Designing a minibinder against a Nocardioides Mur ligase domain

The binder covers a helical face of a Mur ligase domain-containing protein from Nocardioides sp., along with an adjoining strand and loops. The surface combines small residues and exposed backbone with leucines and long, positively charged side chains. All structures and binding effects here are computed, and none was measured in an experiment.

Target sequence: MEGSDVAAGLSARPVRPPLTPFRQIVDWLAAEAPVHADGDPTTLITGISLNSTRIVPGDLYAALPGAFTHGAEFARQALASGAVAVLTDSVGATMVPTGTPVAVVDAPRPLLGSLAAKI

Starting binder, 73 residues: SEEEKRKLRELIEIIKELYDYLDKYRGKMSKEEILEKVAKRYDKALKLFAGDEDLLYRFQYAFYVIAADYLFP

The binder meets the target mainly with its first and third helices. Each mutant is made from, and compared with, the best design so far, called the parent. Mutations are always in the binder.

Mutant 1. Arginine 26 to valine changes a loop residue near the like-charged target Arg109, and tyrosine 64 to alanine changes a third-helix residue that grazes target Arg54. Per the model, binding moves downward, so the parent stays. The mutant cannot be placed reliably. Removing the tyrosine ring may cost more than relieving the repulsion gains, though the two effects are not separated.

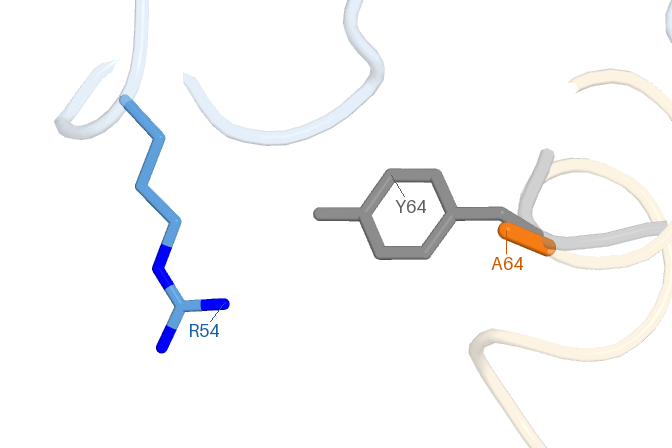
Tyrosine 64 to alanine near target Arg54, with the old side chain gray, the new one orange and target residues blue. These views use one predicted model apiece and draw its polar contacts as dashes; a bond that most other predictions lack is treated as absent in the text.

Mutant 2. Leucine 8 to phenylalanine and isoleucine 12 to lysine alter the first helix, where Leu8 brushes target Ala117 and Ile12 rests on target Ser114 and Lys118. From what the model says, the pair likely diminishes binding and is dropped. No dependable complex emerges. A positive charge beside the target's lysine is a plausible cause.

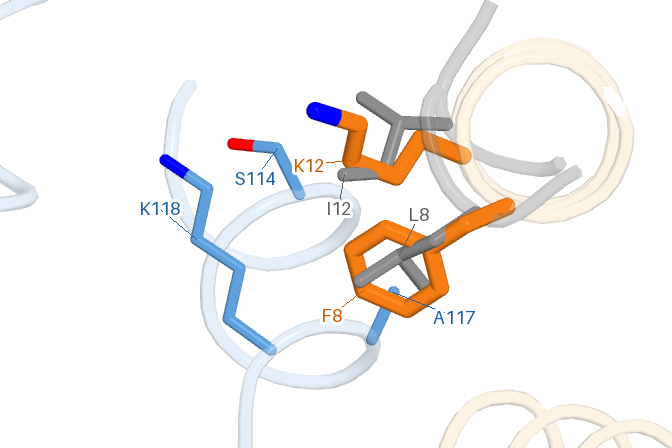
Isoleucine 12 to lysine and leucine 8 to phenylalanine, with target Ser114, Ala117 and Lys118.

Mutant 3. Glutamate 4 to tyrosine changes a first-helix residue with no lasting target contact, while aspartate 69 to leucine replaces the third helix's salt bridge partner for target Arg109. Versus the parent, this mutant is probably the stronger binder, and it becomes the new parent. The pose shifts, and Leu69 lies against target Leu50, Arg109 and Leu112. Binder Arg26 moves away from target Arg109, and binder Phe72 leaves target Arg54. Tyr4 still makes no steady contact, so burying leucine among leucines is the likelier explanation, although it is not tested alone.

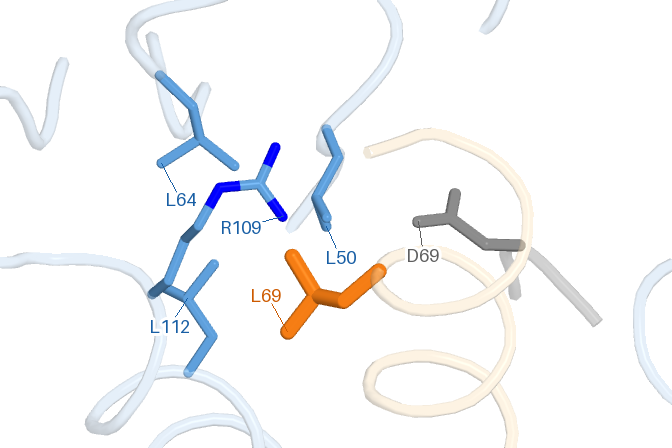
Aspartate 69 to leucine, with the old binder laid onto the new pose beside target Leu50, Arg109 and Leu112.

Mutant 4. The third helix is altered by arginine 58 to glutamate and alanine 62 to glycine. Arg58 hydrogen-bonds to the backbone of target Ala117 and Lys118, and Ala62 sits on target Ala117. The predicted grip is greatly loosened, and both mutations are discarded. The binding pose becomes uncertain. Glutamate cannot donate hydrogen bonds to backbone carbonyls, and glycine removes a packing methyl group and tends to destabilize helices, so either could be responsible.

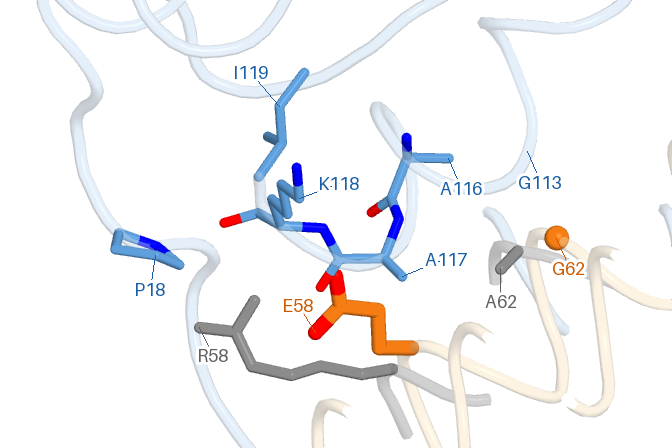
Arginine 58 to glutamate and alanine 62 to glycine, laid onto the parent's pose near target Ala117 and Lys118.

Mutant 5. Leucine 8 to phenylalanine returns, now with valine 65 to isoleucine. Leu8 only skims target Ala117, while Val65, in the third helix, contacts target Leu112 and Ala116. With both present, the binder's hold is expected to tighten, making this the parent. Phe8 settles on target Ala117 and Lys118, Ile65 keeps valine's partners, and binder Ile66 now meets target Gly113. Slightly larger nonpolar side chains probably fill spare room. The result also points to Lys12 as the problem in mutant 2.

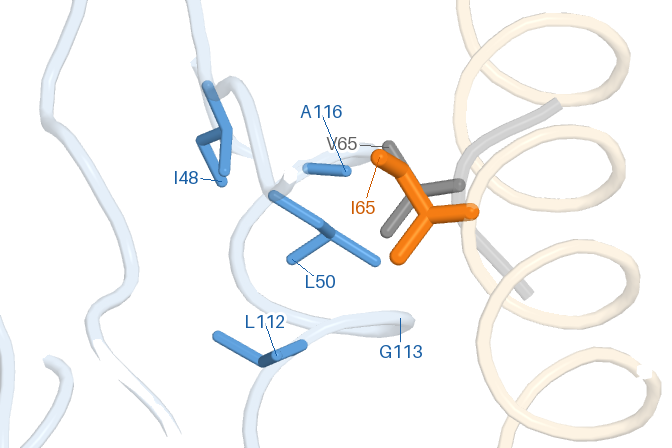
Valine 65 to isoleucine, with target Ile48, Leu50, Leu112 and Ala116.

Mutant 6. Tyrosine 61 to valine and isoleucine 66 to leucine both fall in the third helix. Tyr61 hydrogen-bonds to the backbone of target Ile48 and leans on target Ala116, while Ile66 covers target Gly113. Modelled binding moves downward, and the parent is kept. Val61 hardly reaches target Ala116, and Leu66 hardly reaches target Gly113. Binder Ile65 gains target Leu50, but binder Phe8 loses target Ala117. Valine may be too short, and its side chain offers no hydrogen bond.

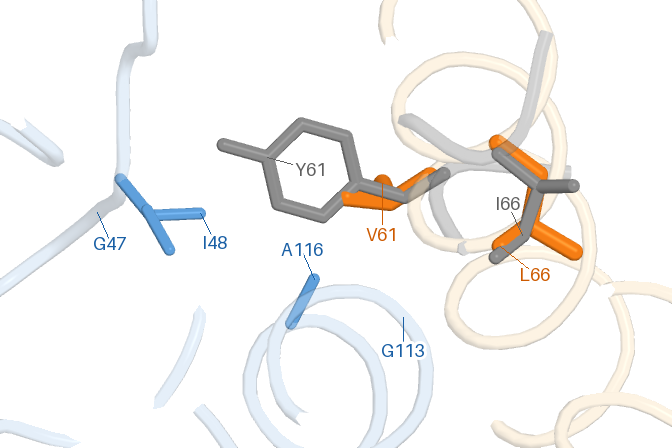
Tyrosine 61 to valine and isoleucine 66 to leucine, with target Ile48, Gly113 and Ala116.

Mutant 7. Phenylalanine 8 to tyrosine adds a hydroxyl to the ring on target Ala117 and Lys118, and isoleucine 65 to phenylalanine enlarges the residue on target Leu112 and Ala116. The model says this likely diminishes binding sharply, so neither is retained. It finds no convincing arrangement of the two proteins. A ring at position 65 may be too bulky, though the hydroxyl could also contribute.

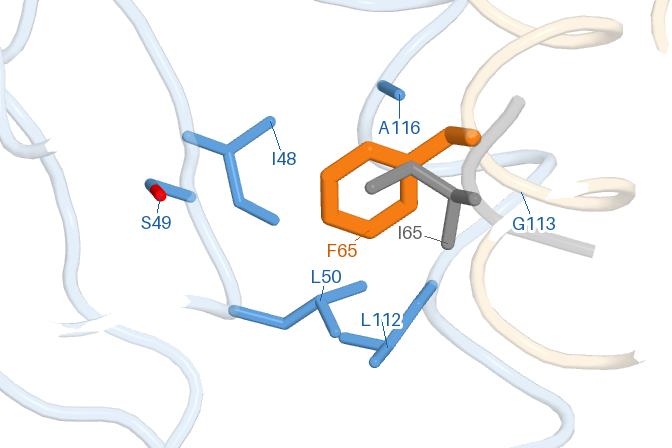
Isoleucine 65 to phenylalanine, with target Leu50, Leu112 and Ala116.

Mutant 8. Alanine 62 to isoleucine is paired with leucine 69 to methionine. In the parent, Ala62 touches target Ala117, and Leu69 touches target Leu50 and Leu112. This mutant is probably a far weaker binder and is set aside. Its placement is unreliable. Methionine is a fairly conservative replacement, so crowding by isoleucine between the binder and target helices is the likelier cause.

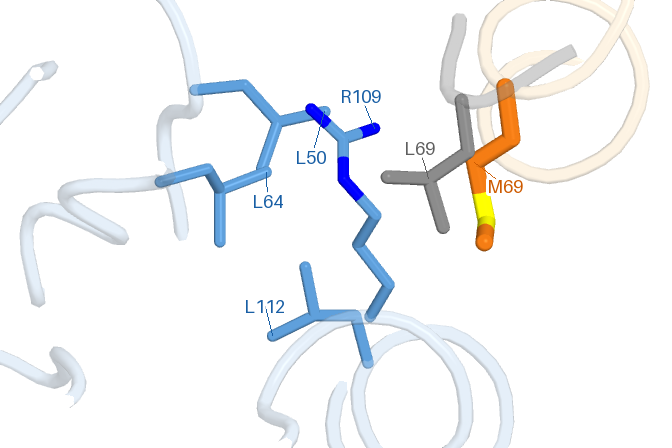
Leucine 69 to methionine, laid onto the parent's pose near target Leu50, Arg109 and Leu112.

Mutant 9. The binder is altered by isoleucine 65 to leucine, at the contact with target Leu112 and Ala116, and by leucine 69 to aspartate, restoring the original residue beside target Leu50 and Leu112. Its computed grip is greatly loosened, and the parent stands. No trustworthy pose results. Aspartate puts a charge back among leucines, which fits mutant 3, but the different branching of Leu65 may matter too.

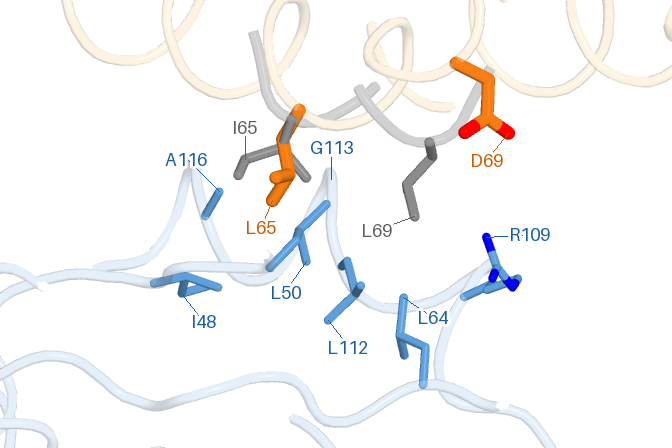
Isoleucine 65 to leucine and leucine 69 to aspartate, laid onto the parent's pose near target Leu50, Arg109, Leu112 and Ala116.

Mutant 10. Tyrosine 19 to glutamate replaces a first-helix ring lying on target Arg109 and Pro110, and glutamate 53 to tyrosine changes a third-helix residue without steady target contact. With these mutations, the hold is predicted to loosen greatly, so both are left behind. The model cannot settle on a complex. A charge complementary to the arginine probably does not make up for the ring's broad packing surface.

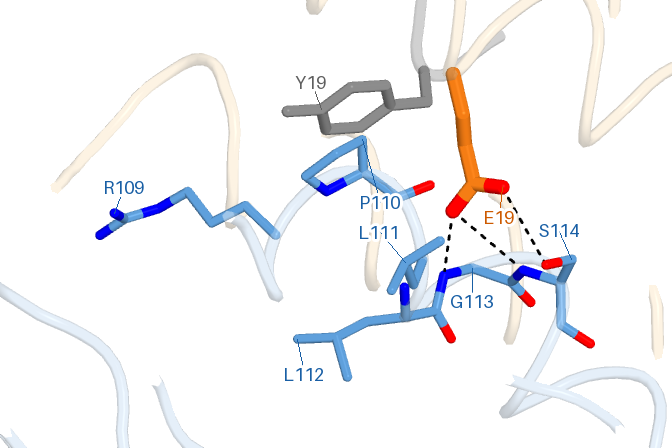
Tyrosine 19 to glutamate, with target Arg109 and Pro110.

Mutant 11. Isoleucine 12 to methionine changes the residue on target Ser114 and Lys118, and tyrosine 19 to arginine changes the one on target Arg109 and Pro110. Per the model, binding moves steeply downward, leaving the parent in place. Met12 keeps the same partners, while Arg19 touches target Pro110 and hydrogen-bonds to its backbone. The pose shifts, adding contacts with target Arg13 and Arg16, but binder Phe8 loses target Ala117 and binder Phe72 loses a backbone hydrogen bond to target Arg109. Losing the ring and placing a positive charge near that arginine may outweigh the new contacts.

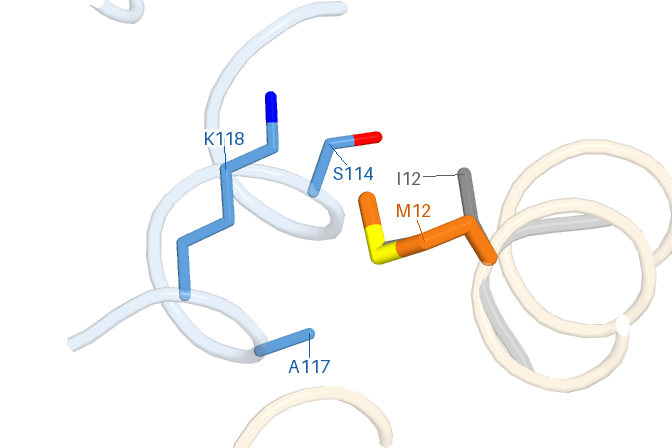
Isoleucine 12 to methionine, with the old binder laid onto the new pose beside target Ser114 and Lys118.

Mutant 12. Tyrosine 19 to tryptophan enlarges the ring on target Arg109 and Pro110, while leucine 69 to glutamine makes the residue on target Leu50 and Leu112 polar. From what the model says, this likely diminishes binding, and neither mutation is carried forward. Trp19 keeps tyrosine's partners. Gln69 contacts both leucines and target Arg109, hydrogen-bonding to the arginine's backbone, while binder Phe72 loses its bond to that residue. Burying a polar amide may cost more than the new bond repays.

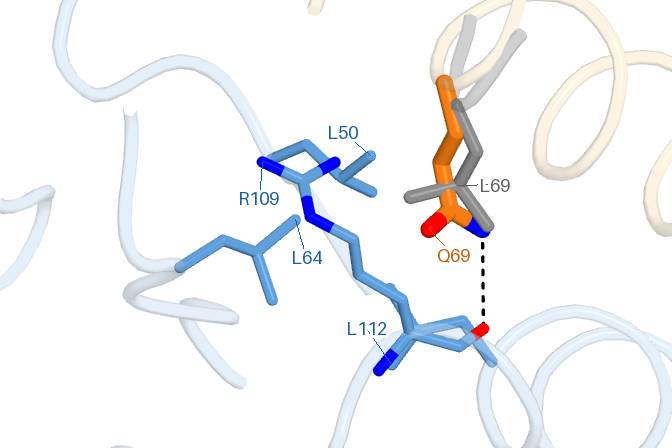
Leucine 69 to glutamine, with target Leu50, Arg109 and Leu112.

Mutant 13. Alanine 62 to serine and isoleucine 66 to phenylalanine change residues facing target Ala117 and Gly113, respectively. Versus the parent, this is probably a much weaker binder, and it is not kept. Its position on the target is unresolved. The helices may approach too closely here to accommodate a hydroxyl or a large ring.

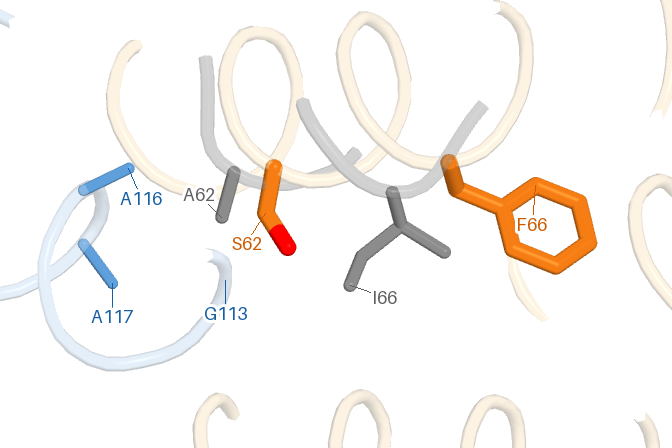
Alanine 62 to serine and isoleucine 66 to phenylalanine, laid onto the parent's pose near target Gly113 and Ala117.

Mutant 14. The binder is altered by isoleucine 12 to tryptophan, against target Ser114 and Lys118, and isoleucine 65 to leucine, against target Leu112 and Ala116. Its modelled grip is greatly loosened, so the parent continues. No credible pose is found. Tryptophan may be too large, and Leu65 again appears in an unfavorable pair, hinting that side-chain shape matters as well as hydrophobicity.

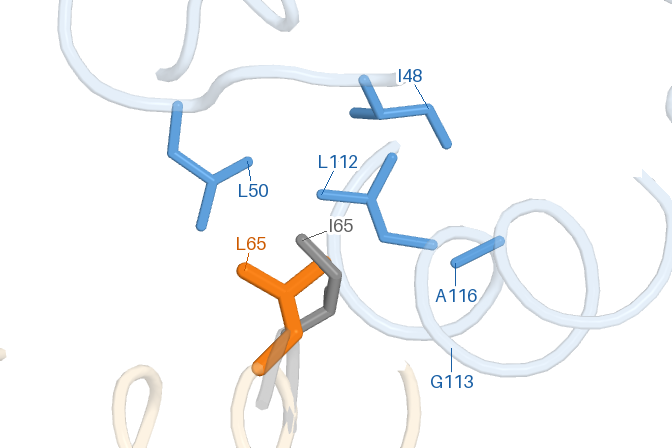
Isoleucine 65 to leucine, laid onto the parent's pose near target Leu112 and Ala116.

Mutant 15. Aspartate 52 to asparagine neutralizes a loop residue with no steady target contact. Tyrosine 61 to lysine replaces the ring that touches target Ala116 and hydrogen-bonds to the backbone of target Ile48. With both present, the hold is expected to tighten, and this mutant becomes the parent. Asn52 stays clear of the target, while Lys61 hydrogen-bonds to the backbone of target Ala116. Binder Ala62 gains target Gly113 and binder Ile65 gains target Leu50, although binder Phe72 loses its bond to target Arg109. Lysine, unlike valine, is a long hydrogen-bond donor and may let the helix seat more closely, but the charge change at position 52 could also help.

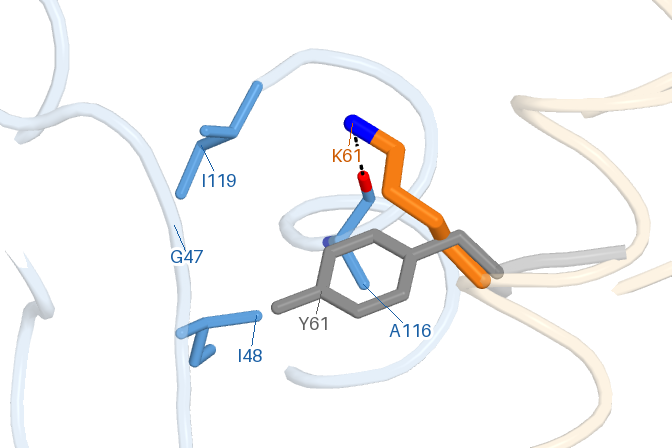
Tyrosine 61 to lysine, with target Ile48, Ala116 and Ile119.

Mutant 16. Arginine 26 to serine changes a loop residue that now has no steady target contact, and alanine 68 to glutamate changes a third-helix residue that grazes target Leu50. Predicted binding moves steeply downward, and the parent is retained. The pose shifts, with Glu68 pressed against target Leu50 and Ser26 still out of contact. A carboxylate against a nonpolar side chain is a plausible cause, though losing Arg26 may contribute.

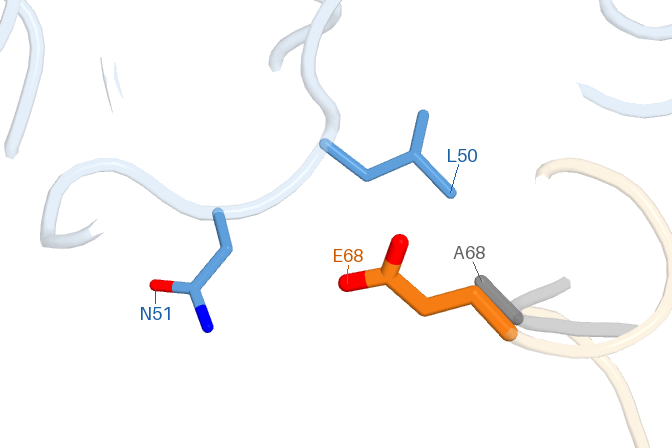
Alanine 68 to glutamate, with the old binder laid onto the new pose beside target Leu50 and Asn51.

The best design is mutant 15, which carries Tyr4, Phe8, Asn52, Lys61, Ile65 and Leu69. It is predicted to bind far better than the starting design, with a confidently modelled interface.

Final sequence: SEEYKRKFRELIEIIKELYDYLDKYRGKMSKEEILEKVAKRYDKALKLFAGNEDLLYRFQKAFYIIAALYLFP

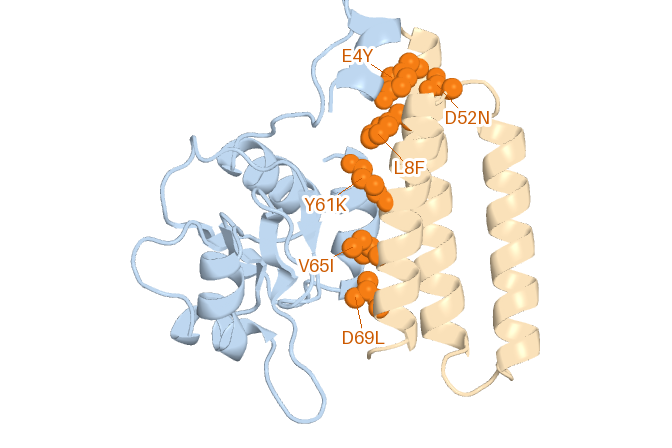
The final complex, with the target pale blue, the binder pale orange and side chains that differ from the start shown as orange spheres.

The predictions favor a close-fitting nonpolar core on the binder's third helix. Ile65 covers target Ile48, Leu50, Leu112 and Ala116, and Leu69 lies on target Leu50, Arg109 and Leu112. Small Ala62 and branched Ile66 meet the target helix around Gly113. On the first helix, the predictions favor rings at positions 8 and 19 and isoleucine at 12, with Ile15 also resting on target Gly113.

Polar contacts border this core. Binder Arg58 and Lys61 bond to the target backbone from Ala116 to Lys118, binder Lys16 forms a salt bridge with target Glu32, and binder Tyr64 hydrogen-bonds to target Arg54.

Because every mutant carries a pair of mutations, advice on single positions remains an inference. The predictions disfavor charges at binder positions 12, 19 and 68, polar residues at 69, an acid at 58, departures from alanine at 62, large rings at 12, 65 and 66, and leucine in place of isoleucine at 65 or 66.